The target, a cupredoxin domain-containing protein from unclassified Haladaptatus: MVQTTTRRRLLQSSGLLFVAATAGCTGGGSDDGGGDGAPAASFTLGGETSGWQGQSPDEIAETTNPTLQLTAGETYELTWENLDGMEHELIIEDGNGSELEATESNDEKGATESITFEATSEMASYYCEYHPEQMRGSVEVSEE

The starting antibody Fv, with VH and VL each numbered sequentially: VH: QVQLQQWGAGLLKPSETLSLTCGVYGESIRSRKWSWVRQPPGKRLEWIGEIQRKGTTKYHPSLKSRVTISLDMSKNQFSLNLTSVTAADTAVYFCARHPPKRSIGFAPWGQGTLVTVSS VL: DIQMTQSPSFVSASVGDRVTITCRASQGIFDLLAWYQQKPGKAPKLVIYAASNLASGVPSRFSGSGSGTEFTLTISSLQPEDFATYYCQHHSGGSSFGQGTKLEIK

Structure prediction before any mutation:
Amino acid sequence: MVQTTTRRRLLQSSGLLFVAATAGCTGGGSDDGGGDGAPAASFTLGGETSGWQGQSPDEIAETTNPTLQLTAGETYELTWENLDGMEHELIIEDGNGSELEATESNDEKGATESITFEATSEMASYYCEYHPEQMRGSVEVSEE
Amino acid sequence: QVQLQQWGAGLLKPSETLSLTCGVYGESIRSRKWSWVRQPPGKRLEWIGEIQRKGTTKYHPSLKSRVTISLDMSKNQFSLNLTSVTAADTAVYFCARHPPKRSIGFAPWGQGTLVTVSS
Amino acid sequence: DIQMTQSPSFVSASVGDRVTITCRASQGIFDLLAWYQQKPGKAPKLVIYAASNLASGVPSRFSGSGSGTEFTLTISSLQPEDFATYYCQHHSGGSSFGQGTKLEIK
């Protein structure tokens, strides 16, 4: 049991620090989706024509086209950085190929795009609009 | 099937503002990227610019100072404004859709609007 | 800015002929190229996307090839409805078109 000692009552403000940190993570996106809560996790990817390169968290780091493990009903943030200066755009689709979520595109090395979304059980894969075969990963959604 | 219909004034005087609207039918405007293209009489097609689902624009450098492309989410429309027109802006203007999955090329296109700039 | 140069500017050909039109990009564009057919007074019609993929509803006598800087559009056996102007287009972040190739009946 983690004790919250009075001399370390800065732990109470650490909860507020987590809120402040998440506020910085959503600065790039206009999100009108249904999932408005604080993200359960934030994923970062690098975009290049050879594949989506996992950056964070550690579970996807250095993995090409990593599988995203999500929980239905939870809110997630997904950010990608353009690594090669080619045009990329991240789309999340269902098992029938219908678009569910999308970032905007960019073609500028170092530029980023983000979405914040609520995971749904119909999410099946994510891909680049321009390189849908090489830049494609799976989405796995559990019901916990 | 997605269809594009466009409208706006076709006859302008120098220094006026060209204003065209493209209505999108059969698809949400938020699901795609959208472009304007023009074709001066007897000349090649010229891309003017594009607007993305959240309103981010990119314009051809030669037109950037005079062009504005906008979305109207409530009407499922997007528009083109080109300020300070001259005779060099006389062209048929087209709106166009960036299709899904390997959005390399435009389909469908609007029917085209001839805009003539005269004295 | 990427410049697109088509050749030839004009083709005079007969029904049944095989025609090849080329497009060159001023720098490498991978396969980010489209081909269009345009008839007078009409909007362009997409023929080929991503260098080699046939657009929906386009007859199989049309084909595209190439990558990098050199691209071709081939019509294997011309039909009367194929006489038109053809444009290539680079599309990535921005767009530019070739000057066009007018295909005329001989």

All structures and binding effects described here were inferred by computation, and none was measured.

## Trial 1: VH 53 and 104

VH Arg53 to Tyr, together with VH Ile104 to Tyr, was predicted to be harmful, so the starting sequence remained the working design. The tyrosines hydrogen-bonded to the target backbone at Ala102 and Glu129. However, VH Arg53's salt bridges to target Glu89 and Glu99 disappeared, as did VH Arg32's to Glu99. Neutral rings probably compensated poorly for lost charge pairing on this acidic surface.

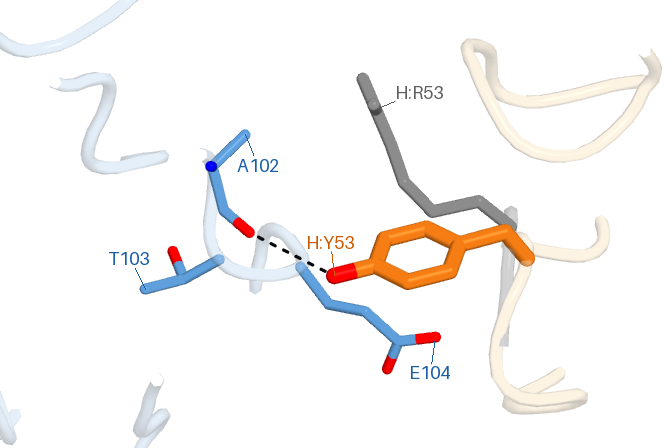
VH Arg53 (gray) to Tyr (orange) beside target Ala102, Thr103 and Glu104 (blue), with the old binder laid onto the new pose. Here and below, any dashes link polar atoms that lie close in one sampled model; the description keeps to bonds found in a majority of the models.

## Trial 2: VH 102

VH Arg102 to Lys was predicted to be harmless, but offered no gain and was not kept. Either side chain rested against target Pro132, a contact that apparently did not require arginine's guanidinium group.

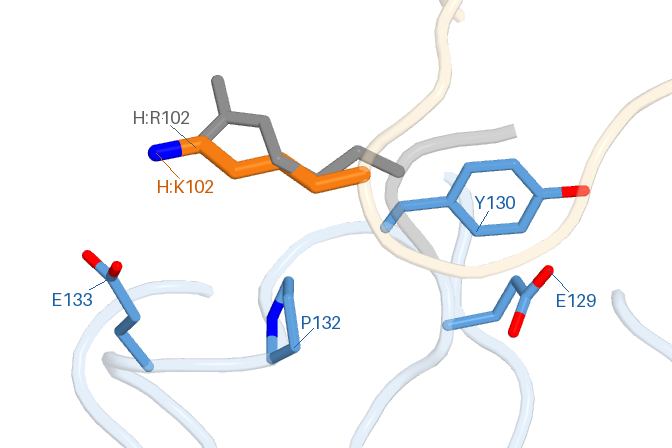
VH Arg102 to Lys near target Glu129, Tyr130, Pro132 and Glu133.

## Trial 3: VH 52

Changing VH Gln52 to Arg was expected to give a weaker binder, and glutamine stayed. Arginine paired with target Glu89 but gave up the hydrogen bond to the backbone of target Ser105. The binder also shifted: VH Lys33 gained target Glu89 but lost Ser105, while VH Lys101 lost its bonds to target Glu93 and Glu129. The longer side chain seemed to cost more in fit than it earned in charge.

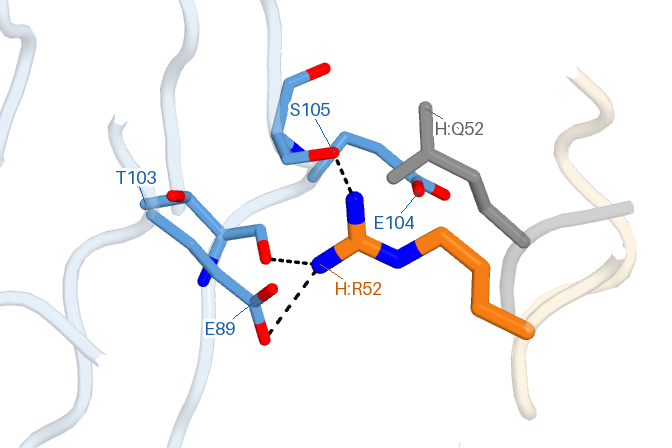
VH Gln52 to Arg among target Glu89, Glu104 and Ser105.

## Trial 4: VH 33 and 52

The combination of VH Lys33 to Arg and VH Gln52 to Gly was predicted to be very harmful and was discarded. Lysine had formed a salt bridge with target Glu87 and hydrogen bonds with Ser105 and Tyr130, while glutamine also held Ser105. The variant could not be placed reliably on the target. Disruption of this polar network was plausible, though neither edit could be blamed alone.

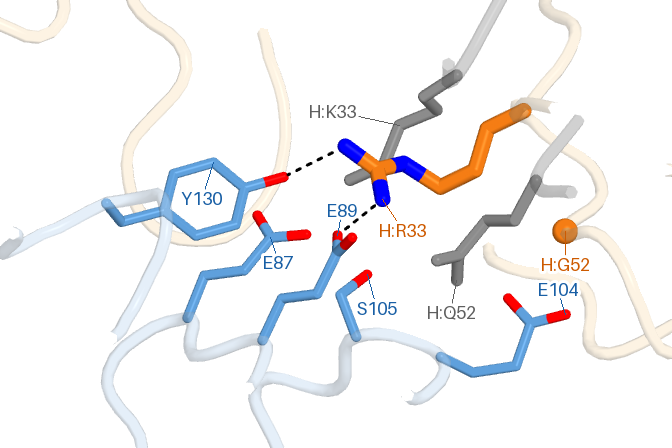
VH Lys33 to Arg and VH Gln52 to Gly, with target Glu87, Ser105 and Tyr130.

## Trial 5: VH 54, 101 and 103

VH Lys54 to Gln, VH Lys101 to Gly and VH Ser103 to His were together predicted to be harmless, and the working design stayed as it was. VH Gln54 still bonded to target Glu104 through its backbone, while VH His103 made no lasting contact. Glycine gave up lysine's salt bridge to target Glu93, packing against Tyr127 and bond to Glu129. It also removed a positive charge near target Arg136, perhaps offsetting those losses.

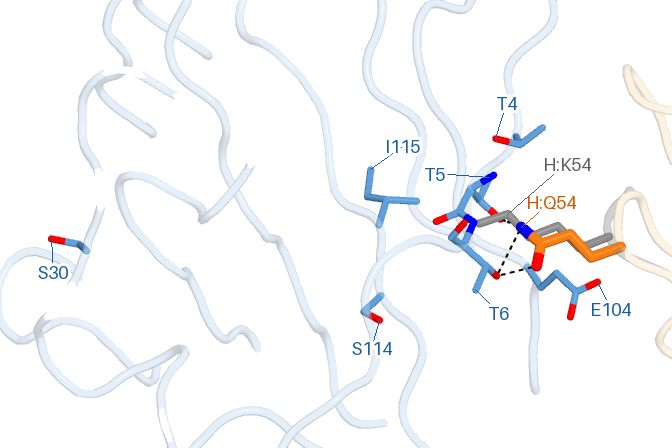
VH Lys54 to Gln near target Glu104, Ser114 and Ile115.

## Trial 6: VH 98 and 101

With VH His98 to Pro and VH Lys101 to Arg, the variant was expected to be a stronger binder and became the working design. VH position 98 had no persistent target contact before or after. In a shifted pose, VH Arg101 lay against target Glu129, away from both Glu93 and the repulsive Arg136, and VH Arg32 lost its bridge to target Glu99. These contacts did not clearly explain the gain.

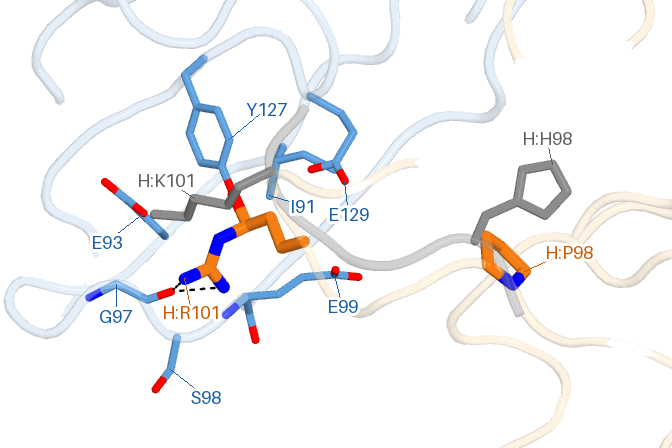
VH Lys101 to Arg and VH His98 to Pro, with target Glu93, Glu99, Tyr127 and Glu129.

## Trial 7: VH 54 and VL 30

VH Lys54 to Arg plus VL Phe30 to Ile was predicted to be harmful, and neither was retained. Arginine kept hold of target Glu104 and traded a hydrogen bond to the target backbone at Ser114 for one at Ala102. Isoleucine only grazed target Thr49 and His131, where phenylalanine had packed. Losing the broad aromatic ring was the likelier cause, although it was not tested separately.

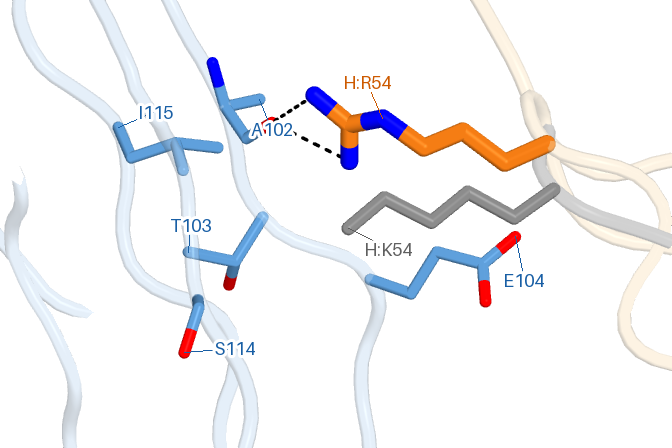
VH Lys54 to Arg beside target Ala102, Glu104 and Ser114.

## Trial 8: VH 33, VH 101 and VL 94

VH Lys33 to Leu, VH Arg101 to Leu and VL Gly94 to His were expected to make a much weaker binder and were dropped. No dependable model of the complex emerged. Leucine could not have reproduced VH Lys33's polar bonds to target Glu87, Ser105 and Tyr130, but the other edits may also have contributed.

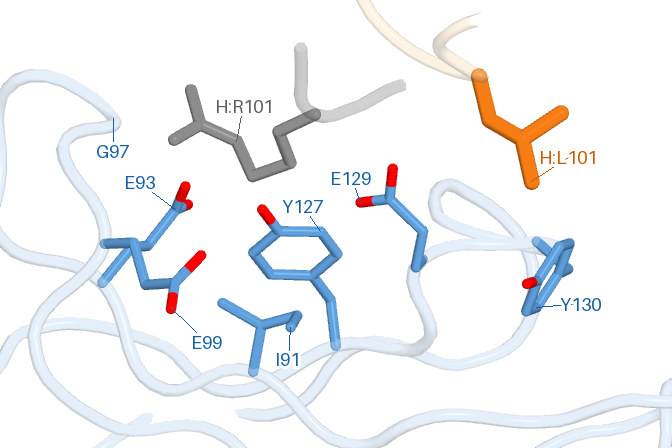
VH Arg101 to Leu near target Glu99, Tyr127 and Glu129, with the variant laid onto the earlier design's pose.

## Trial 9: VH 99, VH 104 and VL 31

Together, VH Pro99 to Gly, VH Ile104 to Leu and VL Asp31 to Asn were predicted to be helpful, and all were carried forward. Leucine packed against target Glu129 and Tyr130, whereas the working design's isoleucine had lacked a stable contact. The other edited sites stayed out of steady contact. Meanwhile, VH Arg101 gained salt bridges to target Glu89 and Glu99 and packing against Ile91. Exchanging rigid proline for flexible glycine may have let the loop reposition this arginine, but no edit was isolated.

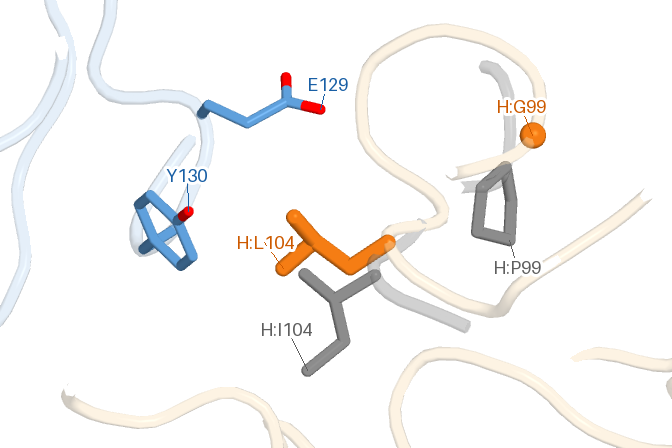
VH Ile104 to Leu and VH Pro99 to Gly, with target Glu129 and Tyr130.

## Trial 10: VL 32 and 94

VL Leu32 to Ile with VL Gly94 to His was predicted to be very harmful and was set aside. Isoleucine preserved the packing against target Tyr130, and histidine found no regular partner where glycine had brushed target Glu87. On the other chain, VH Arg101 lost target Glu89, Glu99 and Ile91, suggesting that the damage was indirect.

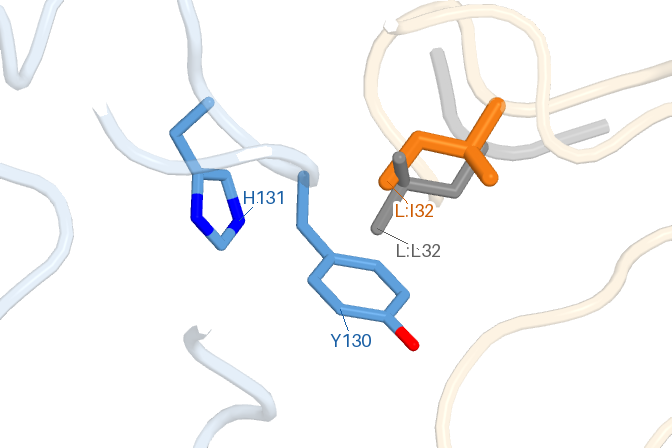
VL Leu32 to Ile beside target Tyr130 and His131.

## Trial 11: VL 32

On its own, VL Leu32 to Asn was predicted to be harmless, though without benefit, so leucine stayed. Asparagine, polar but similar in size, also lay against target Tyr130. This contact apparently did not depend on a hydrophobic side chain.

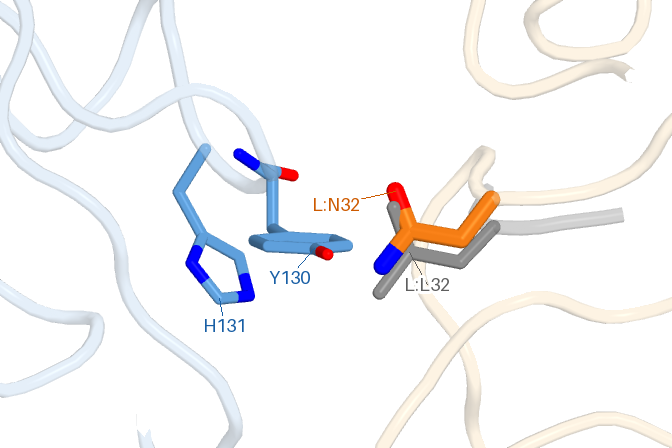
VL Leu32 to Asn beside target Tyr130 and His131.

## Trial 12: VH 56

VH Thr56 to Arg was expected to yield a weaker binder and was not adopted. Threonine had hydrogen-bonded to target Glu104. Arginine bonded to that residue through its own backbone instead, and added a hydrogen bond to the target's Ser105 backbone and a salt bridge to Glu113. These additions did not account for the decline; perhaps a short, well-placed hydroxyl was worth more than a long, flexible charged chain.

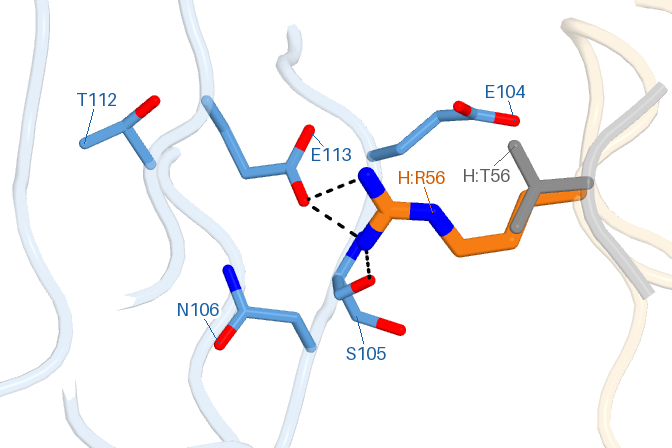
VH Thr56 to Arg near target Glu104, Ser105 and Glu113.

## Trial 13: VH 56 again

VH Thr56 to Tyr was predicted to be harmful, leaving threonine in place. The ring leaned against target Glu104 without the hydrogen bond, and VH Arg32 lost its salt bridge to target Glu129. Like arginine, tyrosine was probably too long to stand in for threonine.

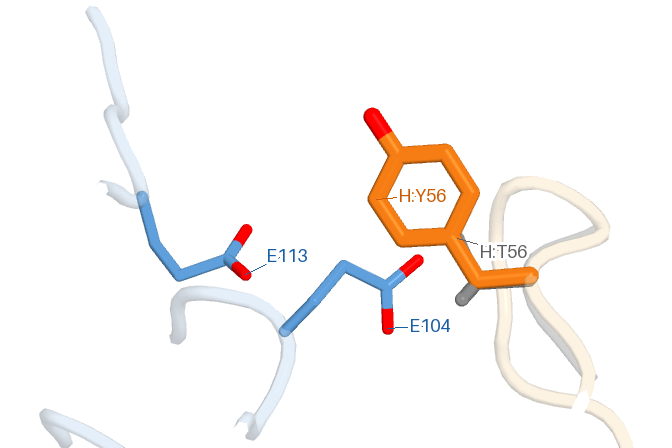
VH Thr56 to Tyr with target Glu104 and Glu113.

## Trial 14: VH 33, VH 101 and VL 32

A variant carrying VH Lys33 to Arg, VH Arg101 to His and VL Leu32 to Phe was expected to be a far weaker binder and was rejected. Its position on the target was uncertain. Histidine, shorter and mostly neutral, was unlikely to sustain arginine's bridges to target Glu89, Glu99 and Glu129. The other edits enlarged side chains that had touched target Tyr130, so crowding was also possible.

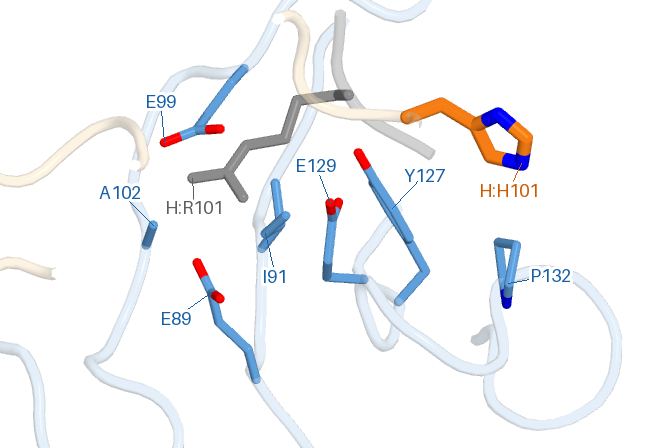
VH Arg101 to His amid target Glu89, Ile91, Glu99 and Glu129.

## Trial 15: VH 103

The single edit VH Ser103 to Asn was predicted to be helpful and entered the working design. Both residues only skimmed target Glu129, and VH Arg53 lost a hydrogen bond to the backbone of target Thr103. The contacts left this improvement unexplained.

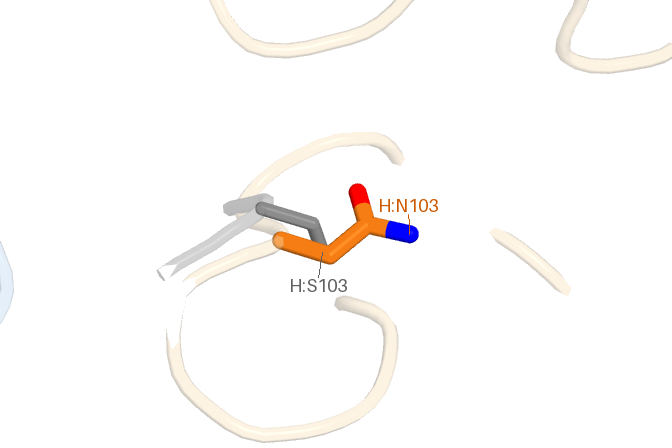
VH Ser103 to Asn, with no target residue near enough to be drawn.

## Trial 16: VH 100, VH 104 and VL 93

VH Pro100 to Asp, VH Leu104 to Arg and VL Gly93 to Pro were jointly predicted to be very harmful, and none was kept. Neither new VH residue engaged the target steadily, so leucine's packing against target Glu129 and Tyr130 was gone. VL Pro93, lacking a backbone NH, packed against target Glu87 and Tyr130 without glycine's hydrogen bond to Glu87. As the binder moved, VH Lys33 left target Glu87 and Ser105 for Glu89. New bridges from VH Arg53 to target Glu89 and Glu99 apparently could not compensate.

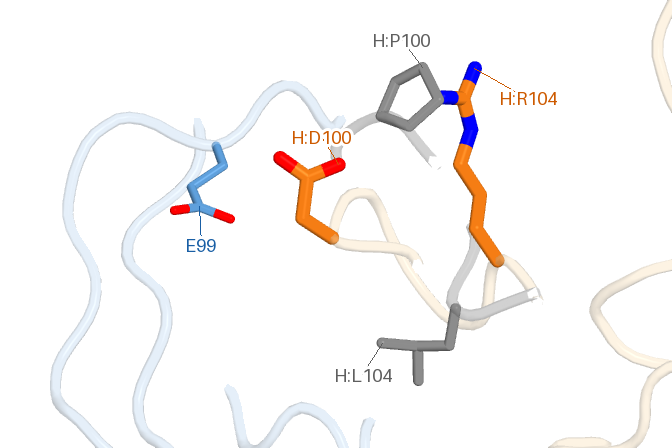
VH Leu104 to Arg and VH Pro100 to Asp with target Glu99, the old binder laid onto the new pose.

## Trial 17: VH 101

VH Arg101 to Leu, made alone, was expected to produce a much weaker binder, so arginine remained. Arginine had bridged target Glu89, Glu99 and Glu129 and packed against Ile91, whereas leucine scarcely reached Glu129. VH Arg53 took over target Glu89 and Glu99 without rescuing the design. Because glycine had been tolerated at VH 101 in trial 5, the position probably became critical only once its side chain had settled into this acidic cluster.

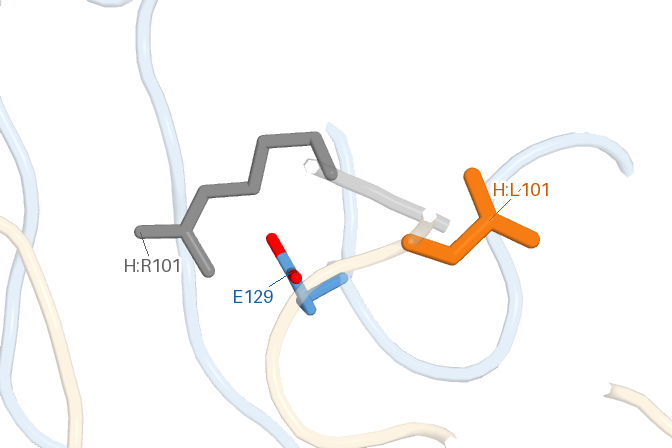
VH Arg101 to Leu near target Glu129, with the old binder laid onto the new pose.

## What the target favored

The best design came from trial 15 and was expected to be a far stronger binder than the start. It carried VH His98 to Pro, Pro99 to Gly, Lys101 to Arg, Ser103 to Asn and Ile104 to Leu, all in CDR-H3, plus VL Asp31 to Asn.

Its sequence: VH: QVQLQQWGAGLLKPSETLSLTCGVYGESIRSRKWSWVRQPPGKRLEWIGEIQRKGTTKYHPSLKSRVTISLDMSKNQFSLNLTSVTAADTAVYFCARPGPRRNLGFAPWGQGTLVTVSS VL: DIQMTQSPSFVSASVGDRVTITCRASQGIFNLLAWYQQKPGKAPKLVIYAASNLASGVPSRFSGSGSGTEFTLTISSLQPEDFATYYCQHHSGGSSFGQGTKLEIK

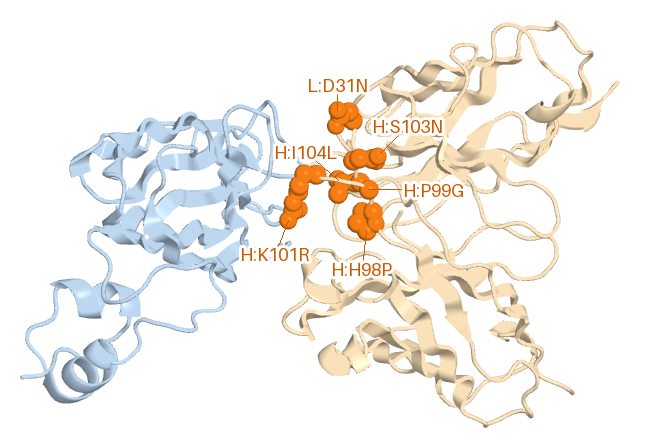
The whole final complex, with the target pale blue, the binder pale orange and side chains differing from the start as orange spheres.

The predictions favored precisely placed positive charges: arginine at VH 101 among target Glu89, Glu99 and Glu129, and probably lysine at VH 33 against target Glu87, although that lysine was never changed alone. VH Lys58 and Arg102 added bridges to target Asp107 and Glu93, respectively. Along target Glu104 and Ser105, the preference was for neutral hydrogen-bonding side chains, glutamine at VH 52 and threonine at VH 56.

Combined edits gave more tentative support to leucine at VH 104 against target Tyr130, an aromatic ring at VL 30 against target Thr49 and His131, and glycine at VL 93 and 94. The predictions argued against removing the central charges or putting long side chains at VH 52 and 56. Even on this acidic target, an extra salt bridge was not favored when it displaced an existing hydrogen bond at those sites.